Designing a minibinder against a Chloroflexota virulence factor domain-containing protein

The target was a virulence factor domain-containing protein from Chloroflexota.

Target sequence: MSSYKILYWKEIPTQIKYTDSEGSDSSYPLSLFFQQAIDAVAMHDGSISSGEYLDAWAWGESINSQESAEDIISGFDNNIPKSFINKIKQLHDSGERDPSPGAIDKWFTN

Starting binder sequence: SSREEEYQRIINEVIEVAEKEGLPEEEVVAHFQAKFKEALAAGDDDLIDFIRENYDPALKRYKEALQ

Backbone model:
Amino acid sequence: MSSYKILYWKEIPTQIKYTDSEGSDSSYPLSLFFQQAIDAVAMHDGSISSGEYLDAWAWGESINSQESAEDIISGFDNNIPKSFINKIKQLHDSGERDPSPGAIDKWFTN
Amino acid sequence: SSREEEYQRIINEVIEVAEKEGLPEEEVVAHFQAKFKEALAAGDDDLIDFIRENYDPALKRYKEALQ
């Protein structure tokens, strides 16, 4: 059975570590848009001027999956909501933001 | 291990540049961020984790040396 885990900055995914059924690991980046989103959000929430930018990177829990790495990546890259960065900024400003790994994964499901 | 020595050299390089140029703390943090982004682009998960775990001690030593 294959598995993967996601590298997040706070709630924003950026890459996966995919483990195939033989235990071989490979790393795959998501769209560069996510790194750009991290930078924009980090400027907005003040993380860029503190140690929080580096401290907020975290691996999510391992997820068992029969999907290929390509399908997992496409599930993120092809399902980015409109106004993604603005949604996070607005949640931050209203105090409703959940900056935890996995908190916005449901945004990428259609 | 030689991998850990290589990773430690990456941390040390940031500090060495900072000491040579007299960089303020926020610019040193920016240099660590740049090294971290390089590790992301390379897909080097071990280096990613190493930088996350080890940049802050190095930064604290640098800040102490500035006093």

All structures and outcomes described here were predicted by computation, and none was checked by experiment.

1. The swap Y55V was predicted to be deleterious. In binder helix 3, Tyr55 had rested against target Leu54 and Asp55, forming hydrogen bonds to Asp55 and the backbone of Gly51. With valine, the binder could not be placed reliably, perhaps because this short side chain offered neither the reach nor the hydroxyl of tyrosine. The starting design was retained.

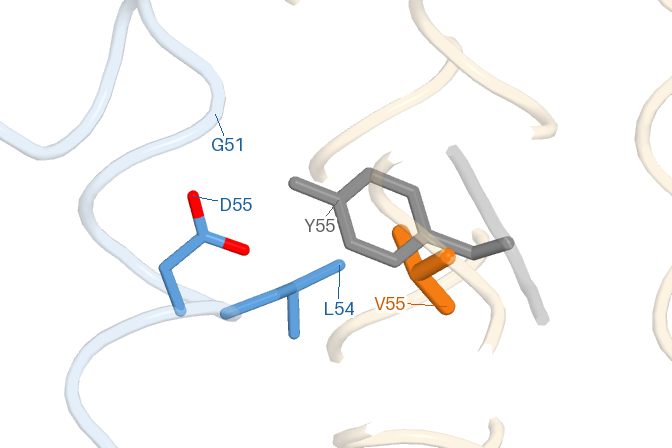
Y55V beside target Gly51, Leu54 and Asp55, with the old side chain in gray, the new one in orange and target residues in blue. Throughout, dashed lines are the polar contacts of just the one model drawn; the description keeps to bonds found in a majority of the models.

2. With V29Y, the modelled interaction became much stronger. Val29, in binder helix 2, had only grazed target Ser50, whereas tyrosine lay against both Ser50 and Gly51. The larger ring probably bridged a gap to this part of the target, where a loop met a helix. This variant became the best design so far.

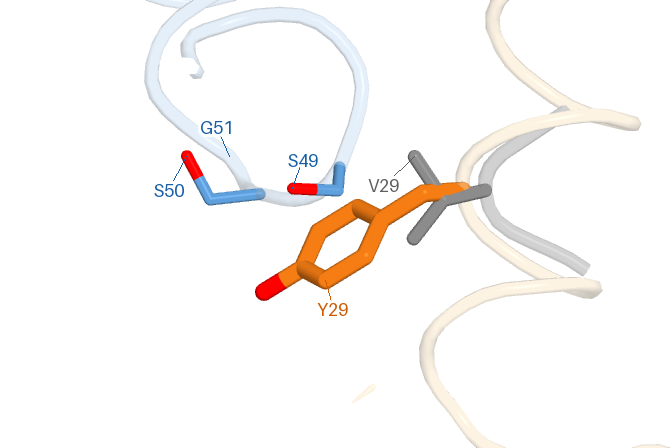
V29Y with target Ser49, Ser50 and Gly51.

3. G43D came out far behind in the prediction and was dropped. Gly43 sat in a binder loop, just within reach of target Ser27, and the aspartate variant gave no dependable model of the complex. Glycine may have allowed a backbone turn or a close approach that a charged side chain made difficult.

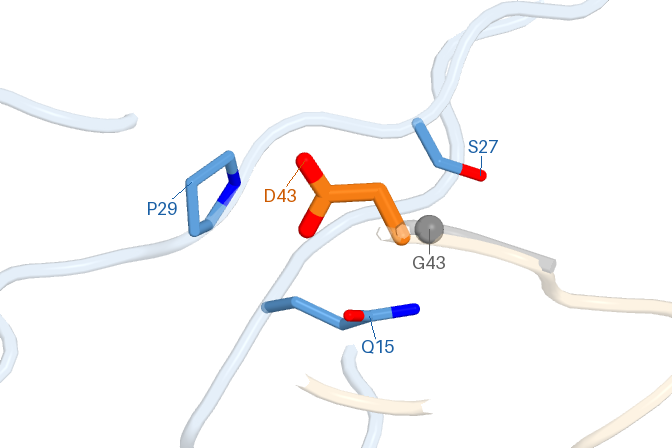
G43D near target Gln15, Ser27 and Pro29.

4. F36I was expected to enhance affinity. From binder helix 2, Phe36 had contacted target Leu54 and Trp57, while isoleucine touched only Trp57. Around it, binder Tyr29 and Phe32 settled onto target Leu54, and Tyr29 also reached target Ser49. Binder Gln33 left Leu54, and hydrogen bonds from binder Gln33 and Tyr55 to the target backbone disappeared. A smaller hydrophobic residue may have let its neighbours fit well enough to outweigh those losses. The swap was carried forward with V29Y.

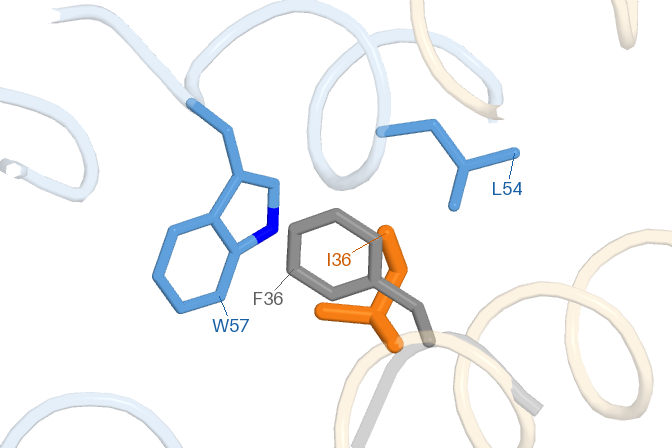
F36I alongside target Leu54 and Trp57.

5. The I48V variant was predicted to bind more weakly. Ile48 of binder helix 3 had leaned on target Trp57, but valine made only a glancing contact with target Leu7. Binder Arg52 also lost its packing against target Asp55. Being one carbon shorter apparently left valine unable to cover the tryptophan, and isoleucine stayed.

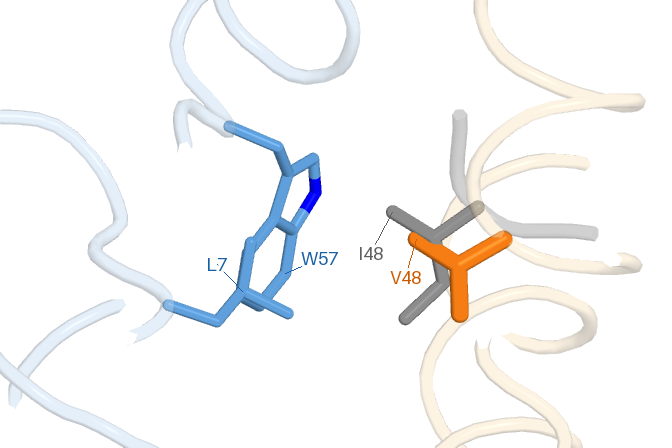
I48V in the binder, with target Leu7 and Trp57.

6. Y29E made the modelled interaction much weaker and was rejected. In the best design so far, binder Tyr29 spread across target Ser49, Ser50, Gly51 and Leu54. Glutamate yielded no trustworthy binding arrangement. Its flexible, charged side chain was probably a poor substitute for a broad ring on this uncharged patch.

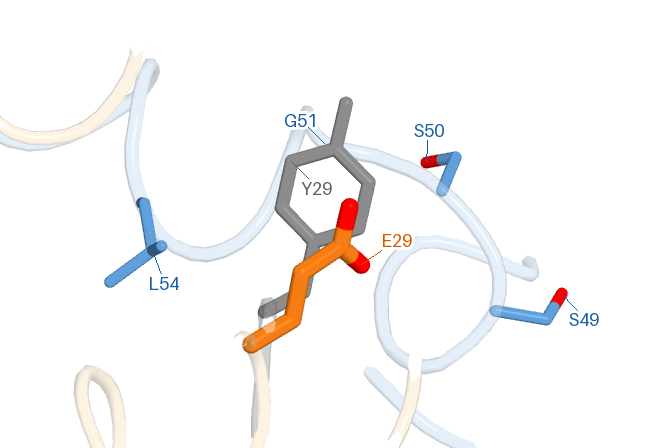
Y29E next to target Ser49, Ser50, Gly51 and Leu54.

7. L40G was predicted to be strongly deleterious, so leucine remained. In binder helix 2, Leu40 had nestled against target Gln35 and Trp57; with glycine, the position of the binder became uncertain. Removing the side chain presumably took away hydrophobic cover from the tryptophan, and the flexibility of glycine may also have loosened the helix.

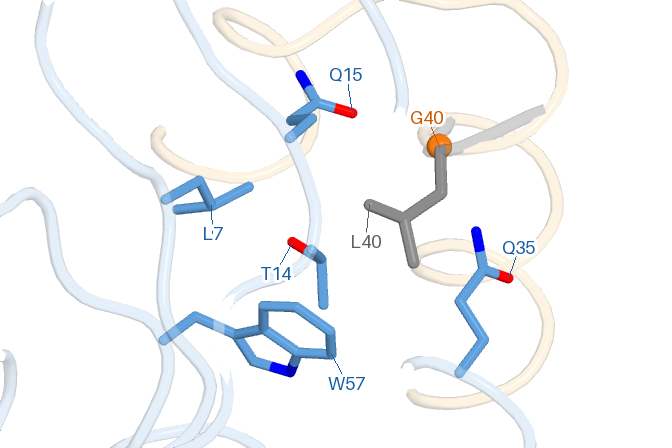
L40G superimposed on the earlier design's pose, with target residues including Gln15, Gln35 and Trp57.

8. Y29S was expected to reduce affinity sharply and was discarded. The contacts of binder Tyr29 with target Ser49 through Gly51 and Leu54 gave way to a complex that could not be modelled with confidence. Because small, neutral serine fared badly just as glutamate had, loss of the ring seemed a better explanation than charge alone.

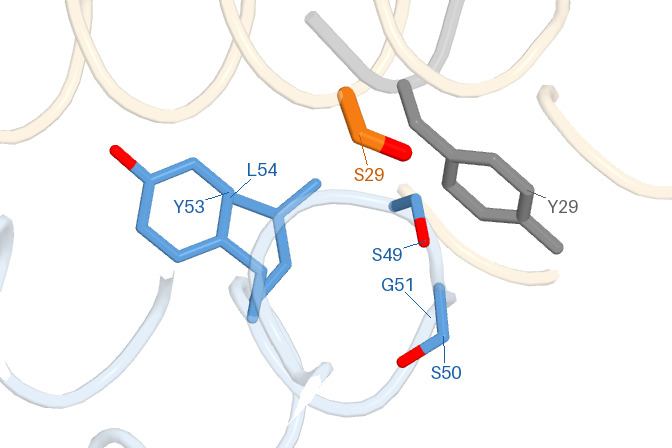
Y29S with target Ser49, Ser50, Gly51, Tyr53 and Leu54.

9. I36V was predicted to be about neutral. Either side chain at binder position 36 contacted target Trp57. Nearby, gains and losses appeared to balance: for example, binder Gln33 took up contact with target Leu54 as binder Tyr29 released it, and binder Tyr55 recovered its hydrogen bond to the backbone of target Gly51. Both compact, branched residues seemed to suit the site, and Ile36 was kept.

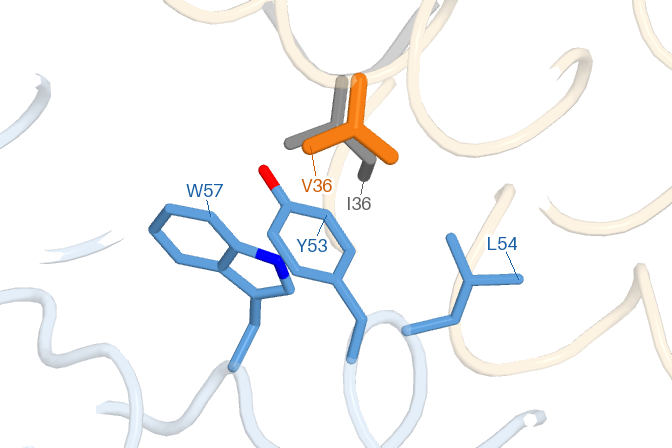
I36V beside target Tyr53, Leu54 and Trp57.

10. L40Y fell far behind in the prediction and was not adopted. Where binder Leu40 had fitted against target Gln35 and Trp57, tyrosine left no reliable complex to inspect. Its long, rigid side chain may have crowded the site. Together with the glycine result, this suggested a space suited to a medium-sized hydrophobic residue.

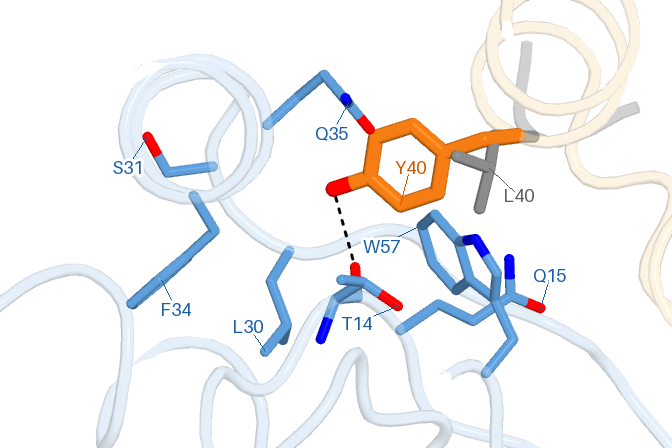
L40Y among target residues including Gln15, Phe34, Gln35 and Trp57.

11. With F32Y, the design was predicted to bind much more weakly. Both rings, projecting from binder helix 2, lay against target Leu54. Elsewhere, binder Gln33 changed partners, binder Ile48 came off target Trp57, and binder Arg52 came off target Asp55. The added hydroxyl may have shifted the helices, although the local contact did not explain so large a penalty. Phenylalanine was retained.

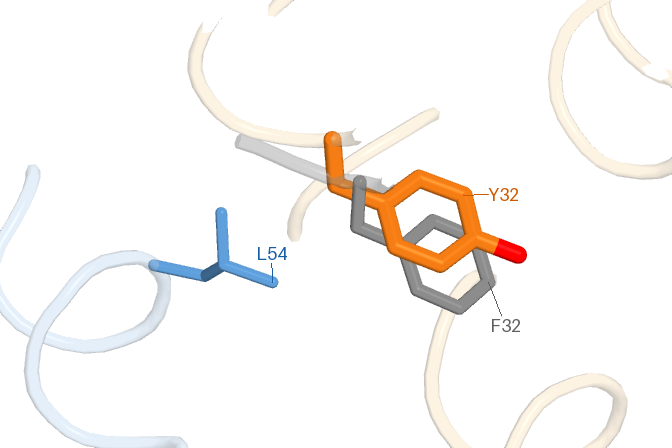
F32Y and target Leu54.

12. K37I weakened the modelled interaction and was set aside. Lys37, in binder helix 2, had formed a salt bridge with target Asp39. Isoleucine instead touched target Gln35 and Trp57, while binder Ile48 lost contact with Trp57 and binder Asp49 lost its hydrogen bond to target Trp59. The new hydrophobic contacts apparently did not make up for the charge pair and the other losses.

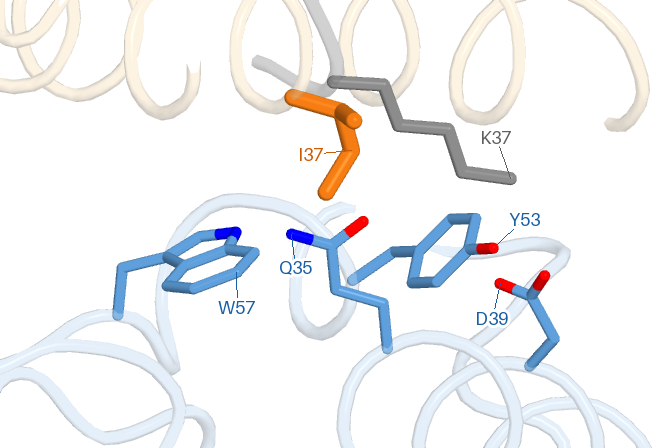
K37I near target Gln35, Asp39, Tyr53 and Trp57.

13. Y55R was expected to reduce affinity greatly, and tyrosine stayed. Binder Tyr55 had covered target Leu54 and Asp55 and formed a hydrogen bond to the latter. Arginine could in principle have paired with that aspartate, yet no convincing bound arrangement emerged. The site probably depended on a polar group held in place by a rigid ring.

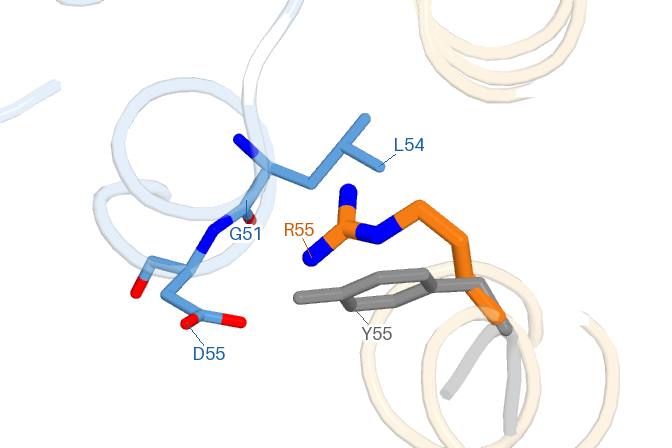
Y55R overlaid on the earlier design's pose, with target Gly51, Leu54 and Asp55.

14. A30P came out behind in the prediction and was not kept. Ala30, in binder helix 2, had scarcely reached target Ser49, whereas proline pressed against target Tyr53. Among other shifts, binder Ile48 and Arg52 lost their packing on target Trp57 and Asp55, respectively. Lacking the backbone NH used in helical hydrogen bonds, proline may have distorted the helix at a cost greater than the gain in contact.

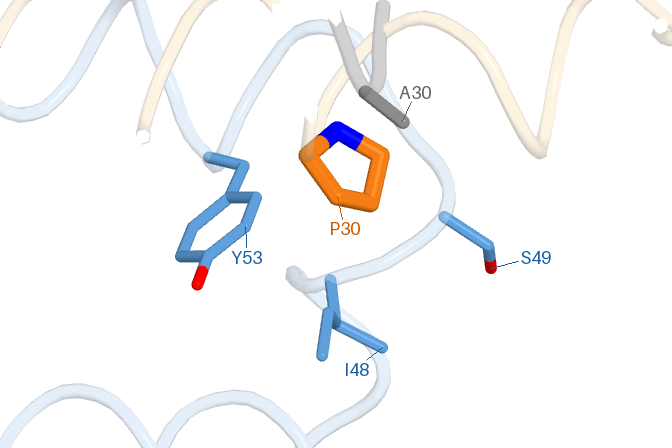
A30P with target Ile48, Ser49 and Tyr53.

15. Y55F was predicted to be highly deleterious and was rejected. Phenylalanine preserved the packing of binder Tyr55 against target Leu54 and Asp55 but could not form its hydrogen bond to Asp55. The salt bridge from binder Asp45 to target Lys17 also vanished, as did the contact of binder Ile48 with target Trp57. Since the swap removed only a hydroxyl, that group probably helped to position helix 3.

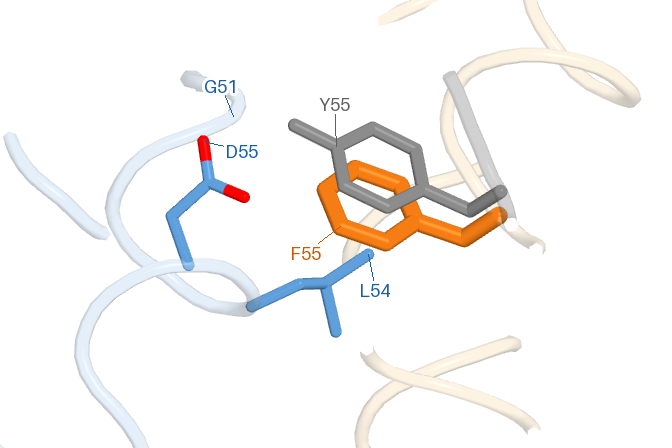
Y55F alongside target Gly51, Leu54 and Asp55.

16. The Q33R variant was predicted to bind more tightly. Gln33, in binder helix 2, had formed hydrogen bonds to the backbone of target Ser49 and Ser50 and touched Tyr53. Arginine kept the Tyr53 contact, bonded instead to the backbone of target Ile48 and also lay against that residue. Binder Tyr55 regained its hydrogen bond to the backbone of target Gly51. The longer side chain seemed better able to combine packing with hydrogen bonding at this loop. Q33R joined V29Y and F36I in the best design so far.

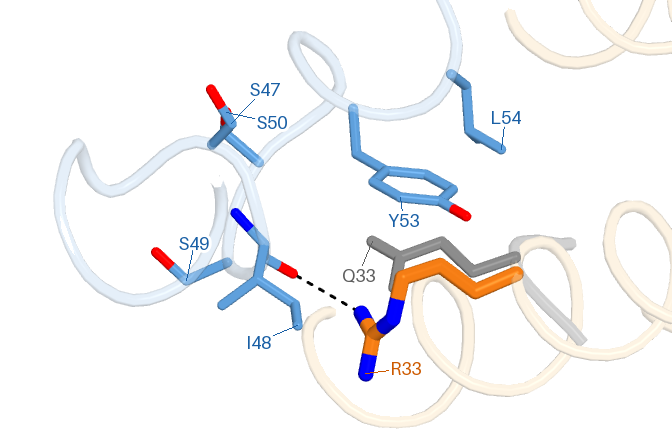
Q33R beside target residues including Ile48, Ser49, Ser50 and Tyr53.

17. G43D, now made alongside Arg33, again left the modelled interaction much weaker. Binder Gly43 had only skimmed target Ser27, and aspartate merely brushed Gln15, Ser27 and Pro29 without finding a bonding partner. These faint contacts did not account for the drop. As in step 3, strain in the loop was a possible cause, and glycine remained.

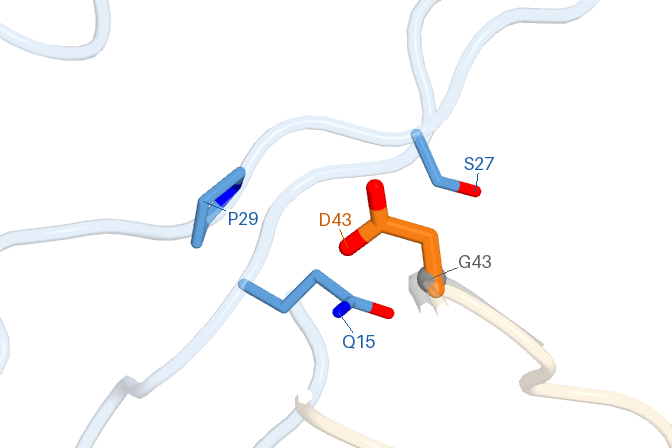
G43D with target Gln15, Ser27 and Pro29.

18. R52K came out roughly level in the prediction. Like Arg52 in binder helix 3, lysine stretched over target Asp55 and Trp57 and donated a hydrogen bond to the Trp57 backbone. A long side chain with a positive, hydrogen-donating tip appeared sufficient. With no clear gain, arginine was retained.

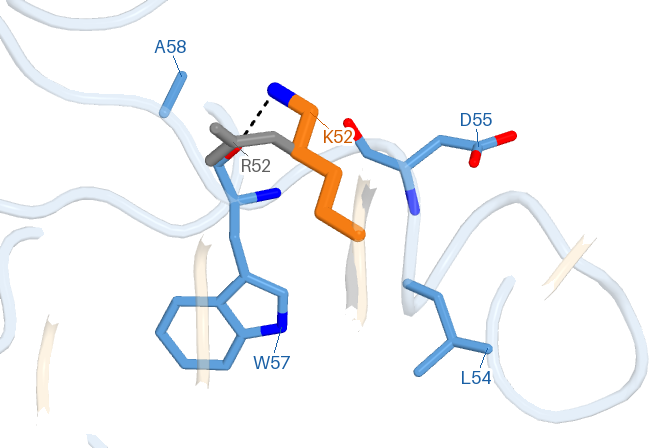
R52K near target Leu54, Asp55, Trp57 and Ala58.

19. R52L was expected to reduce affinity substantially and was discarded. Leucine still touched target Trp57 but lacked the backbone hydrogen bond and the Asp55 contact that binder Arg52 had supplied. Binder Ile48 and Tyr55 also lost their packing on target Trp57 and Asp55, respectively. Set against the lysine result, this suggested that hydrophobic contact could not replace length and a polar tip.

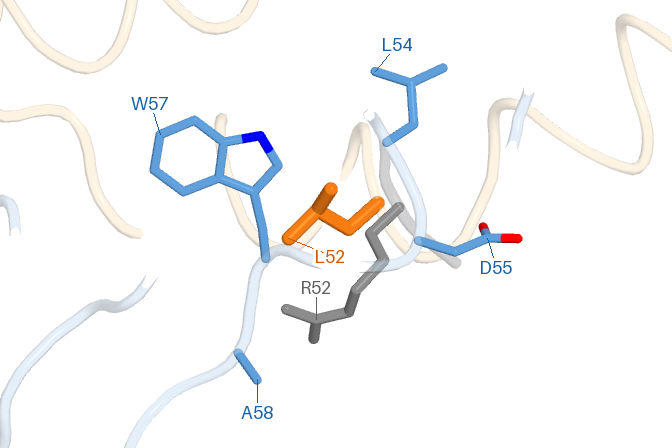
R52L next to target Leu54, Asp55, Trp57 and Ala58.

The best design overall carried V29Y/Q33R/F36I. It came out far ahead of the starting binder in the prediction, and its interface was modelled with confidence.

Final binder sequence: SSREEEYQRIINEVIEVAEKEGLPEEEVYAHFRAKIKEALAAGDDDLIDFIRENYDPALKRYKEALQ

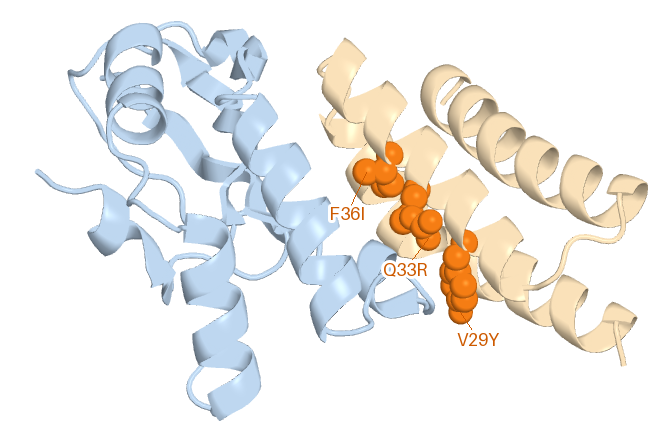
The whole final complex, with the target in pale blue, the binder in pale orange and the side chains changed by V29Y/Q33R/F36I as orange spheres.

Taken together, the predictions favored a binder that surrounded target Trp57 with aliphatic side chains of suitable size: isoleucine or valine at binder position 36, leucine at 40 and isoleucine at 48. Along the target stretch from Ile48 to Asp55, they favored a broad tyrosine ring at binder position 29, phenylalanine at 32, arginine at 33 and tyrosine, including its hydroxyl, at 55.

Among polar contacts, the models preferred binder Lys37 paired with target Asp39, and arginine or lysine at binder position 52 reaching the backbone of target Trp57. Binder Asp45 engaged target Gln15, Lys17 and Ser27, and binder Asp49 bonded to target Trp59, although neither aspartate was varied.

The changes to avoid in the binder, according to the predictions, were small or acidic residues at 29, proline at 30, an added hydroxyl at 32, glycine or tyrosine at 40, aspartate in place of the loop glycine at 43, and a shorter side chain at 48. Trading a salt bridge or hydrogen bond for purely hydrophobic contact was also disfavored at 37, 52 and 55.